Client: The target has a single cysteine, just where a helix gives way to a strand. What is this protein, and what are we starting from?

Consultant: It comes from membrane-associated guanylate kinase, WW and PDZ domain-containing protein 1 of the oyster Crassostrea gigas. All structures here are computed, as is every verdict on whether a change strengthens, weakens or maintains binding.

Client: The target sequence is MEFTITLQQLETGFGFRIIGGTEEGSQVSVGHIVPNGSADLDGRLRTGDEITHVDGQNVINSSHHHVVSLMRLAGQRGHVTLGVRRRVLGVVSVNLLRCVTVVKE

The starting 70-residue minibinder is SRHRAELHVSAEELERFVRQAGGEERLMRELRPLLIRHFRREVGLSLREAERLASSVQRQARAKLAAAAQ

Backbone model:
């Protein structure tokens, strides 16, 4: 599943962390989503979503550093348009992981 | 100290996750490495204990799905 979103910058920035990248041998993806931040209020992003484009730039197989640089430039403009790819299995597994707690006995 | 894992999800939500994943086997196969990584990184458990807890979570999920099918 692929989709495009545009986020406006708020005091918390765009309200999500970027994880992954070629340094880690993975696709750059959405990590923690800040409660009540731009991404959370928009509601379309989920943890584990892969980022394929930042303001029209293809970031498939890109370094984390490169994508962060693009996000910083988007911050200067006050908004960012993301191409997003959602792998159904990845999103489901991450969401299910959130339902797990560890109890020390 | 010993640890255990609890799965806090309704059978209805879990069935939805299974449908979205394309099957119970597919869900379990993808979930296991994420559980192990989580237990090792976020909880600081050994590989052996992380695997034990991952198996426990998978058994809990399978039990919930089996009960819902009755």
């Amino acid at each position: 599943m692929e989709f495009t979103i545009t986020l406006q910058q708020l005091e918390t920035g765009f309200g999500f962390r970027i994880i992954g990248g070629t340094e880690e041998g993975s696709q750059v993806s959405v990590g923690h989503i800040v409660p009540n931040g731009s991404a959370d209020l928009d509601g379309r992003l989920r943890t584990g979503d892969e980022i394929t484009h930042v303001d029209g730039q293809n970031v498939i197989n890109s370094s984390h550093h490169h994508v962060v640089s693009l996000m910083r430039l988007a911050g200067q403009r006050g908004h960012v348009t993301l191409g997003v790819r959602r792998r159904v299995l990845g999103v489901v597994s991450v969401n299910l992981l959130r339902c797990v707690t560890v109890v020390k006995e | 100290s010993r640890h255990r894992a609890e799965l806090h999800v309704s059978a209805e939500e879990l069935e939805r996750f299974v449908r979205q994943a394309g099957g119970e086997e597919r869900l379990m196969r993808e979930l296991r490495p994420l559980l192990i990584r989580h237990f090792r990184r976020e909880v600081g458990l050994s590989l052996r204990e992380a695997e034990r807890l991952a198996s426990s979570v998978q058994r809990q999920a399978r039990a919930k799905l089996a009960a819902a099918a009755q």

Each variant mutates the template, meaning the best design so far. What about V to L at position 9 with F to Y at position 39?

Consultant: The binder's V9 rests on that cysteine, C99, and its F39 on the target's V100 and V102. The variant ranks worse and has no reliable pose. A hydroxyl may sit badly against those valines, but leucine's shape could also be responsible.

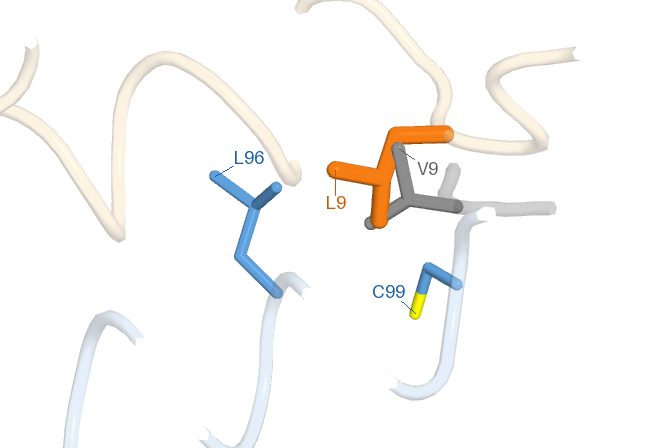
V to L at position 9 near L96 and C99, with the old side chain gray, the new one orange and target residues blue. In every panel, a dashed line is a polar contact in that particular model; the text follows the consensus of the predictions, so the two can differ.

Client: And V to I at position 9 with E to H at position 30?

Consultant: V9 touches C99, while E30, in the binder's second helix, lies against the target's L89. This pair is predicted to bind more tightly and becomes the template. I9 still meets C99, and H30 keeps L89 while adding a hydrogen bond to the target's S93. That bond may help, though neither mutation is tested alone.

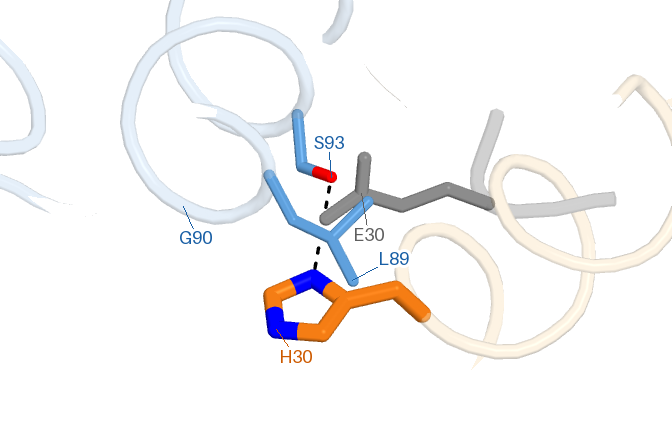
E to H at position 30, with target L89, G90 and S93.

Client: How about F to T at position 17 and R to I at position 41?

Consultant: F17 covers V92, N95 and L96 on the target helix, and R41 touches the target's E24. The ranking hardly moves, so the template stays. T17 reaches only V92, and I41 has no lasting partner. New contacts, from the binder's I9 to L96 and R37 to I19, may compensate.

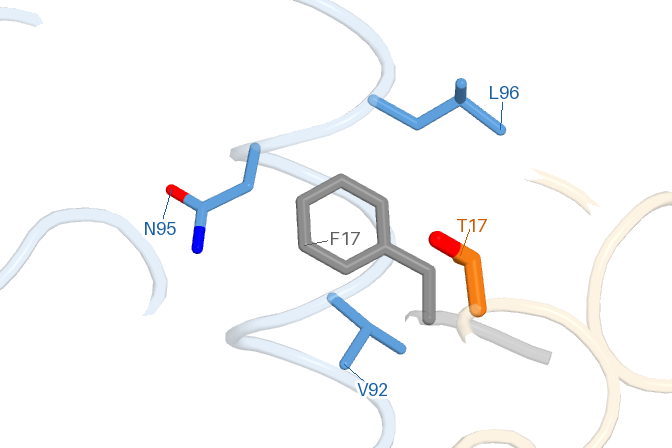
F to T at position 17, with target V92, N95 and L96.

Client: What does L to Y at position 53 do?

Consultant: L53, in the third helix, only grazes the target's V102. The mutation is predicted to diminish binding, and the pose becomes uncertain. Perhaps a large ring with a polar tip does not fit there.

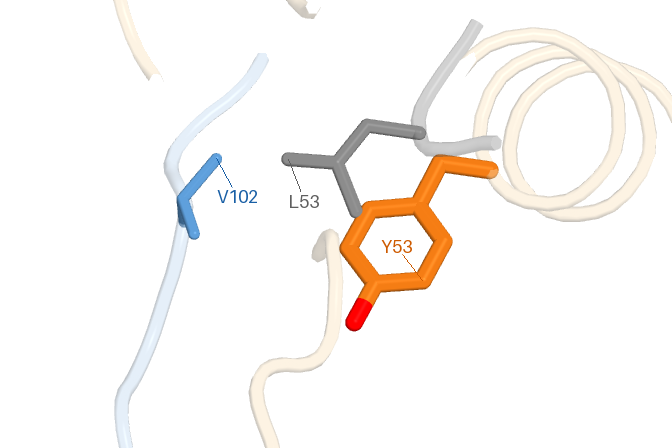
L to Y at position 53, with target V102.

Client: And R to G at position 2?

Consultant: R2 forms a backbone-to-backbone hydrogen bond with the target's E105. The swap is predicted to be harmless, without displacing the template. Glycine makes the same bond, which needs no side chain.

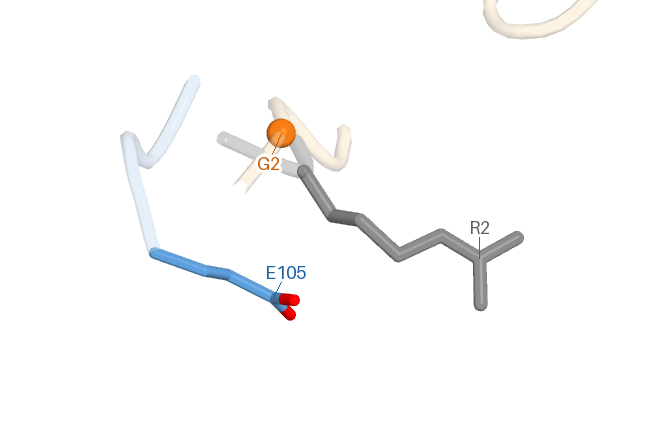
R to G at position 2, with target E105.

Client: What of L to V at position 7 with E to D at position 42?

Consultant: L7, on the binder's strand, leans on C99, whereas E42 has no regular partner. The variant comes out level and is not kept. V7 scarcely reaches C99 and D42 stays unengaged, but the binder's I9, L35 and L53 pick up L96, L97 and V102 respectively, possibly making up the loss.

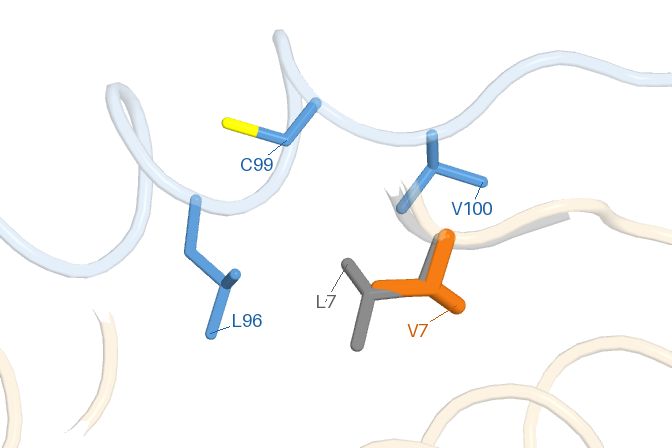
L to V at position 7, with target L96, C99 and V100.

Client: And E to D at position 42 alone?

Consultant: E42 makes no persistent target contact, and shortening it leaves predicted binding about the same. D42 finds no partner either, which probably explains the indifference. The template stands.

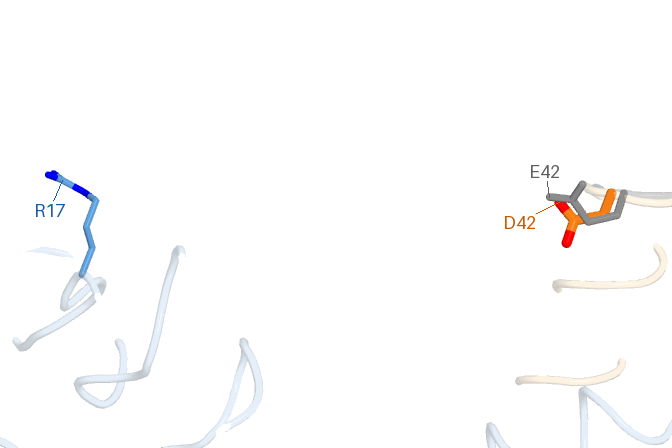
E to D at position 42, with target R17.

Client: Suppose we take R to I at position 4 and L to G at position 31.

Consultant: R4 pairs its backbone with the target's V103 and forms a salt bridge with E105, while L31 sits against L96. This variant ranks far worse, with no dependable pose. It removes a charge pair and a hydrophobic contact, and glycine may loosen the helix, so the blame cannot be assigned.

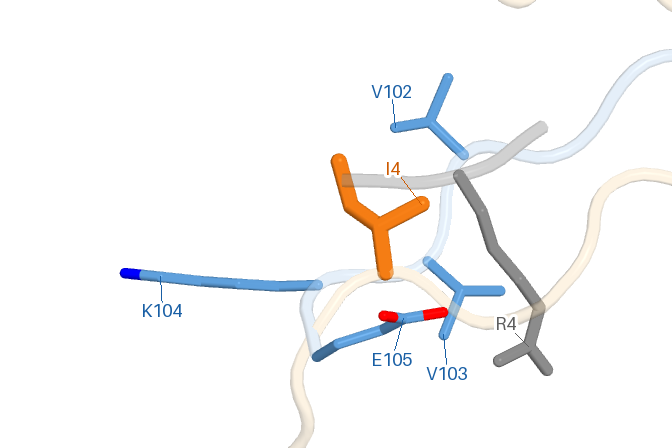
R to I at position 4, overlaid on the template's pose, with target V102, V103, K104 and E105.

Client: What about F to Q at position 39 with L to F at position 53?

Consultant: F39 lies across V100 and V102, and L53 just brushes V102. Predicted binding is much weaker, and the model cannot place the binder confidently. Glutamine probably covers the valines poorly, and a ring at 53 may crowd the site, as tyrosine might have.

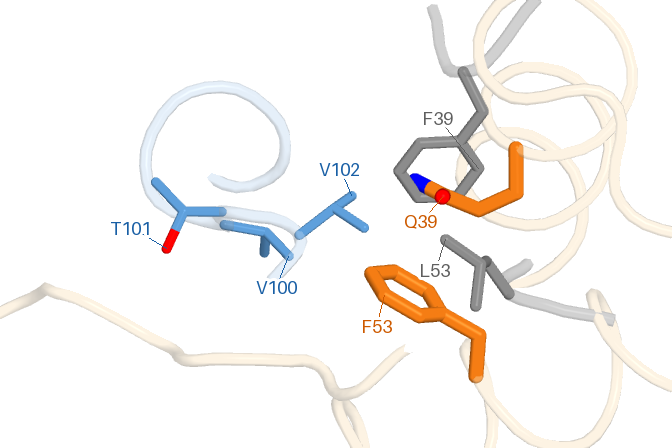
L to F at position 53 and F to Q at position 39, with target V100, T101 and V102.

Client: And A to Y at position 5?

Consultant: A5, on the binder's strand, makes only glancing contact with the target's V100 and T101. The mutation is predicted to be very harmful, leaving no trustworthy pose. Tyrosine likely lacks room where the two strands pair, so a light contact need not mean spare space.

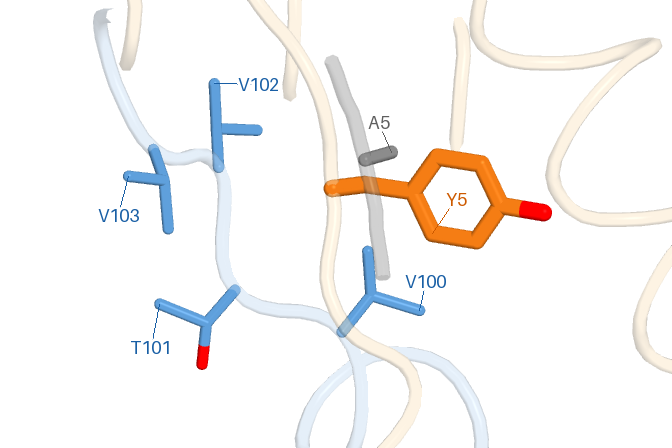
A to Y at position 5, with target V100, T101, V102 and V103.

Client: How do S to D at position 1 and A to Q at position 21 fare?

Consultant: S1 skims the target's K104, and A21 skims L89. Together the mutations come out behind in the prediction. D1 gains a salt bridge with K104 and Q21 settles against L89, but the binder's H30 loses its hydrogen bond to S93. That loss may outweigh the gains.

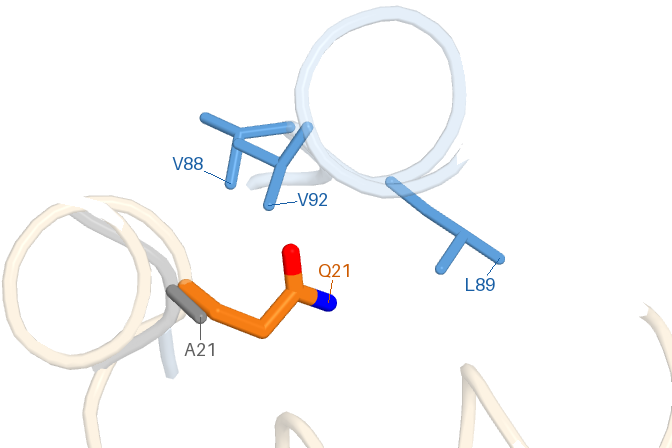
A to Q at position 21, with the old binder overlaid on the new pose, beside target V88, L89 and V92.

Client: And L to F at position 7?

Consultant: L7 contacts C99. With phenylalanine, the design is predicted to bind more weakly. F7 reaches L96, C99 and V100, yet the binder's L14 leaves L96, and both H30's hydrogen bond and L34's contact with S93 disappear. The ring may be nudging the helices out of position.

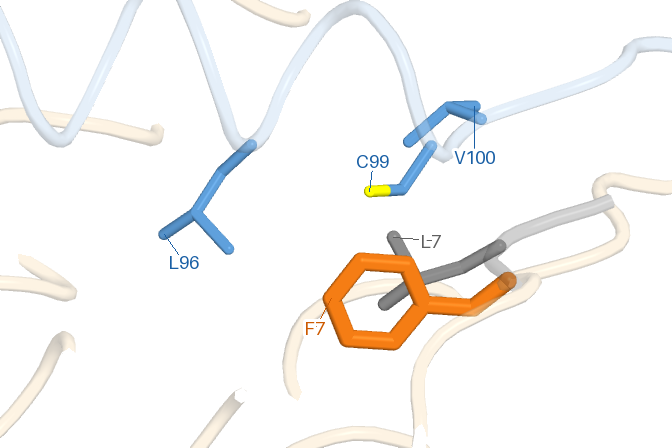
L to F at position 7, with target L96, C99 and V100.

Client: What happens with L to F at position 31 and R to S at position 37?

Consultant: L31 touches L96, and R37 lightly meets the target's E24 and S26. The variant ranks far better, and both mutations enter the template. F31 spans L96 and L97, while S37 nestles against I19 and E24 and hydrogen-bonds to the backbone of G20. The binder's P33 also gains E24. Plausibly the ring fills hydrophobic space while serine lets the target's loop approach, but their shares are unknown.

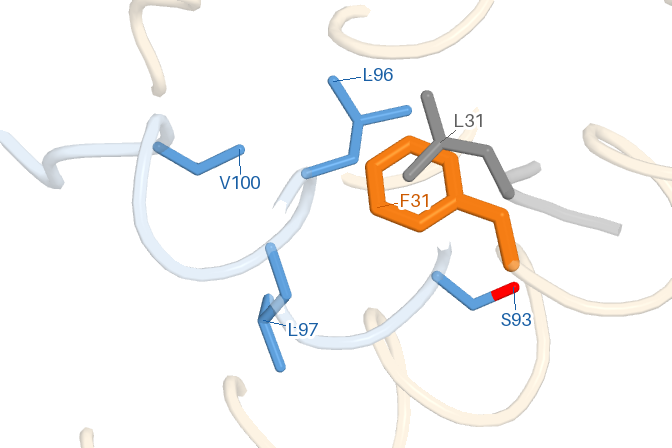
L to F at position 31, with target S93, L96, L97 and V100.

Client: And R to Q at position 4 with P to G at position 33?

Consultant: R4 holds V103 through its backbone and E105 through a salt bridge, and P33 rests on E24. The pair is predicted to diminish binding. Q4 keeps the backbone bond but offers E105 a hydrogen bond without the charge pairing, and G33 hardly reaches the loop. Either loss could matter.

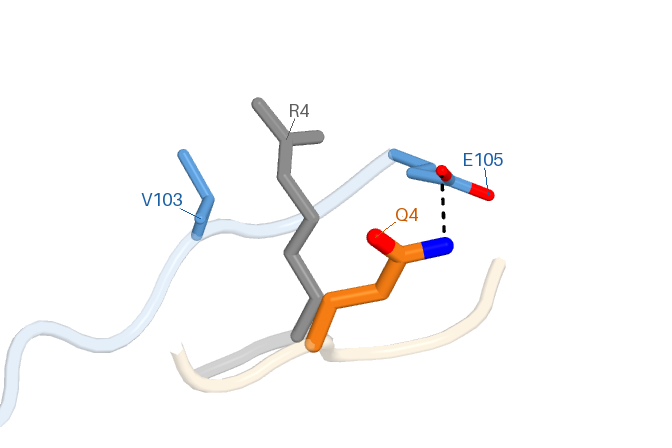
R to Q at position 4, with target V103 and E105.

Client: What about R to P at position 2 with S to K at position 37?

Consultant: R2 bonds to E105's backbone, and S37 engages I19, G20 and E24. This variant falls far behind in the prediction. P2 preserves the backbone bond, but K37 makes no stable contact and P33 loses E24. I suspect lysine is too long for this spot, although proline may contribute, since the binder's S1 also loses K104.

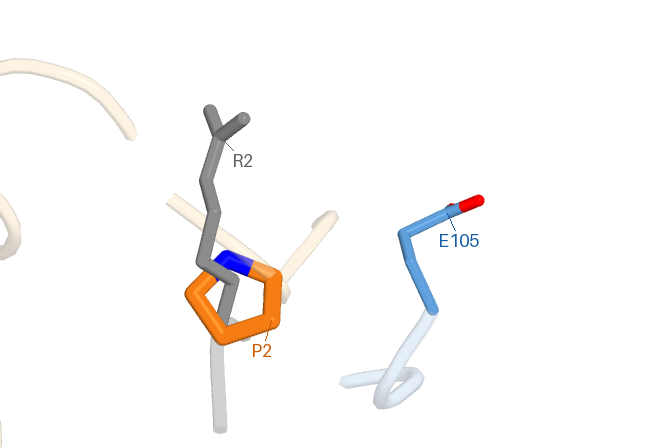
R to P at position 2, with target E105.

Client: And L to R at position 27?

Consultant: L27 lies against the target's S93 and L96. Arginine is predicted to bind far more weakly, and no convincing pose emerges. Pushing a charge into the hydrophobic packing around L96 is the likely cost.

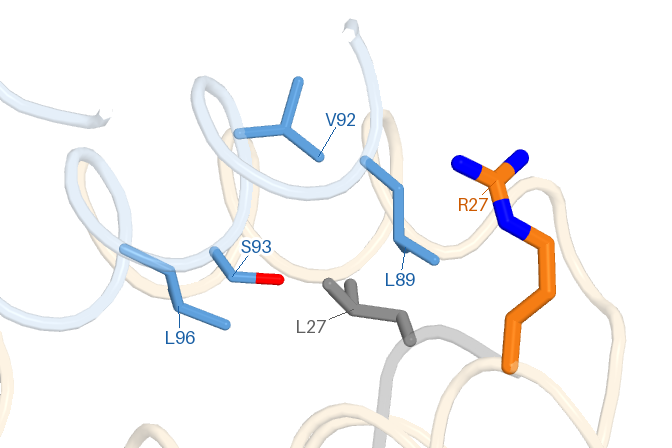
L to R at position 27, overlaid on the template's pose, with target L89, V92, S93 and L96.

Client: How about H to S at position 38?

Consultant: H38 sits against the target's L97. The mutation is predicted to boost binding and is carried forward. S38 still touches L97, while the binder's L34 shifts from S93 to S26 and its I36 loses E24. A smaller residue may let the helix settle, but the contacts give no clear explanation.

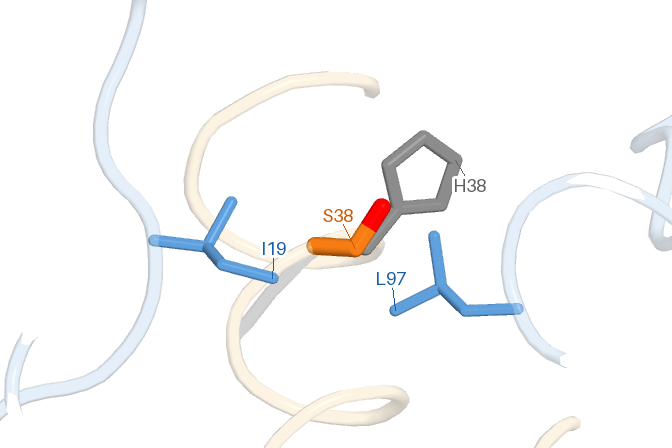
H to S at position 38, with target I19 and L97.

Client: Which design is best overall?

Consultant: That latest template, which ranks far better than the start and has a confidently predicted interface. It carries I9, H30, F31, S37 and S38, and reads SRHRAELHISAEELERFVRQAGGEERLMRHFRPLLISSFRREVGLSLREAERLASSVQRQARAKLAAAAQ

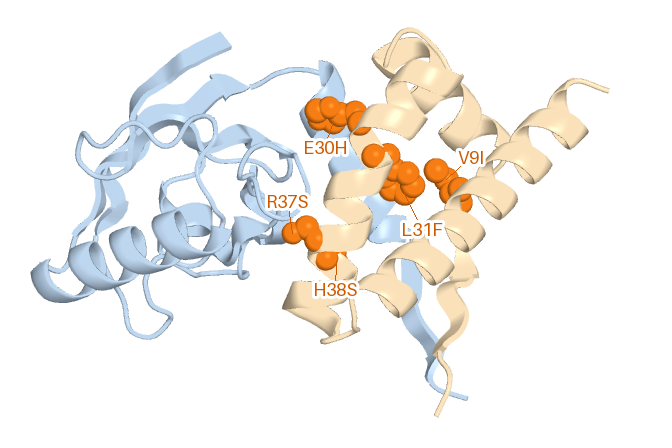
The final complex, with the target pale blue, the binder pale orange and side chains that differ from the start as orange spheres.

Client: So what does this target want from a binder?

Consultant: The predictions favor backbone pairing along the target's C99 to E105, with small A5 and with R4 opposite E105. They favor hydrophobic cover, with the binder's L27 and F31 on L96, F31 and L35 on L97, and F39 on V100 and V102. Serines suit positions 37 and 38, near the target's G20 loop and L97 respectively, and in the final model the binder's R40 and R41 form salt bridges with that loop's glutamates.

Positions 2, 17 and 42 tolerate some change. The predictions argue against aromatic rings at 5, 7 and 53 and against arginine at 27. Less certainly, because those mutations come in pairs, they discourage polar groups at 39, glycine at 31 and long side chains at 37.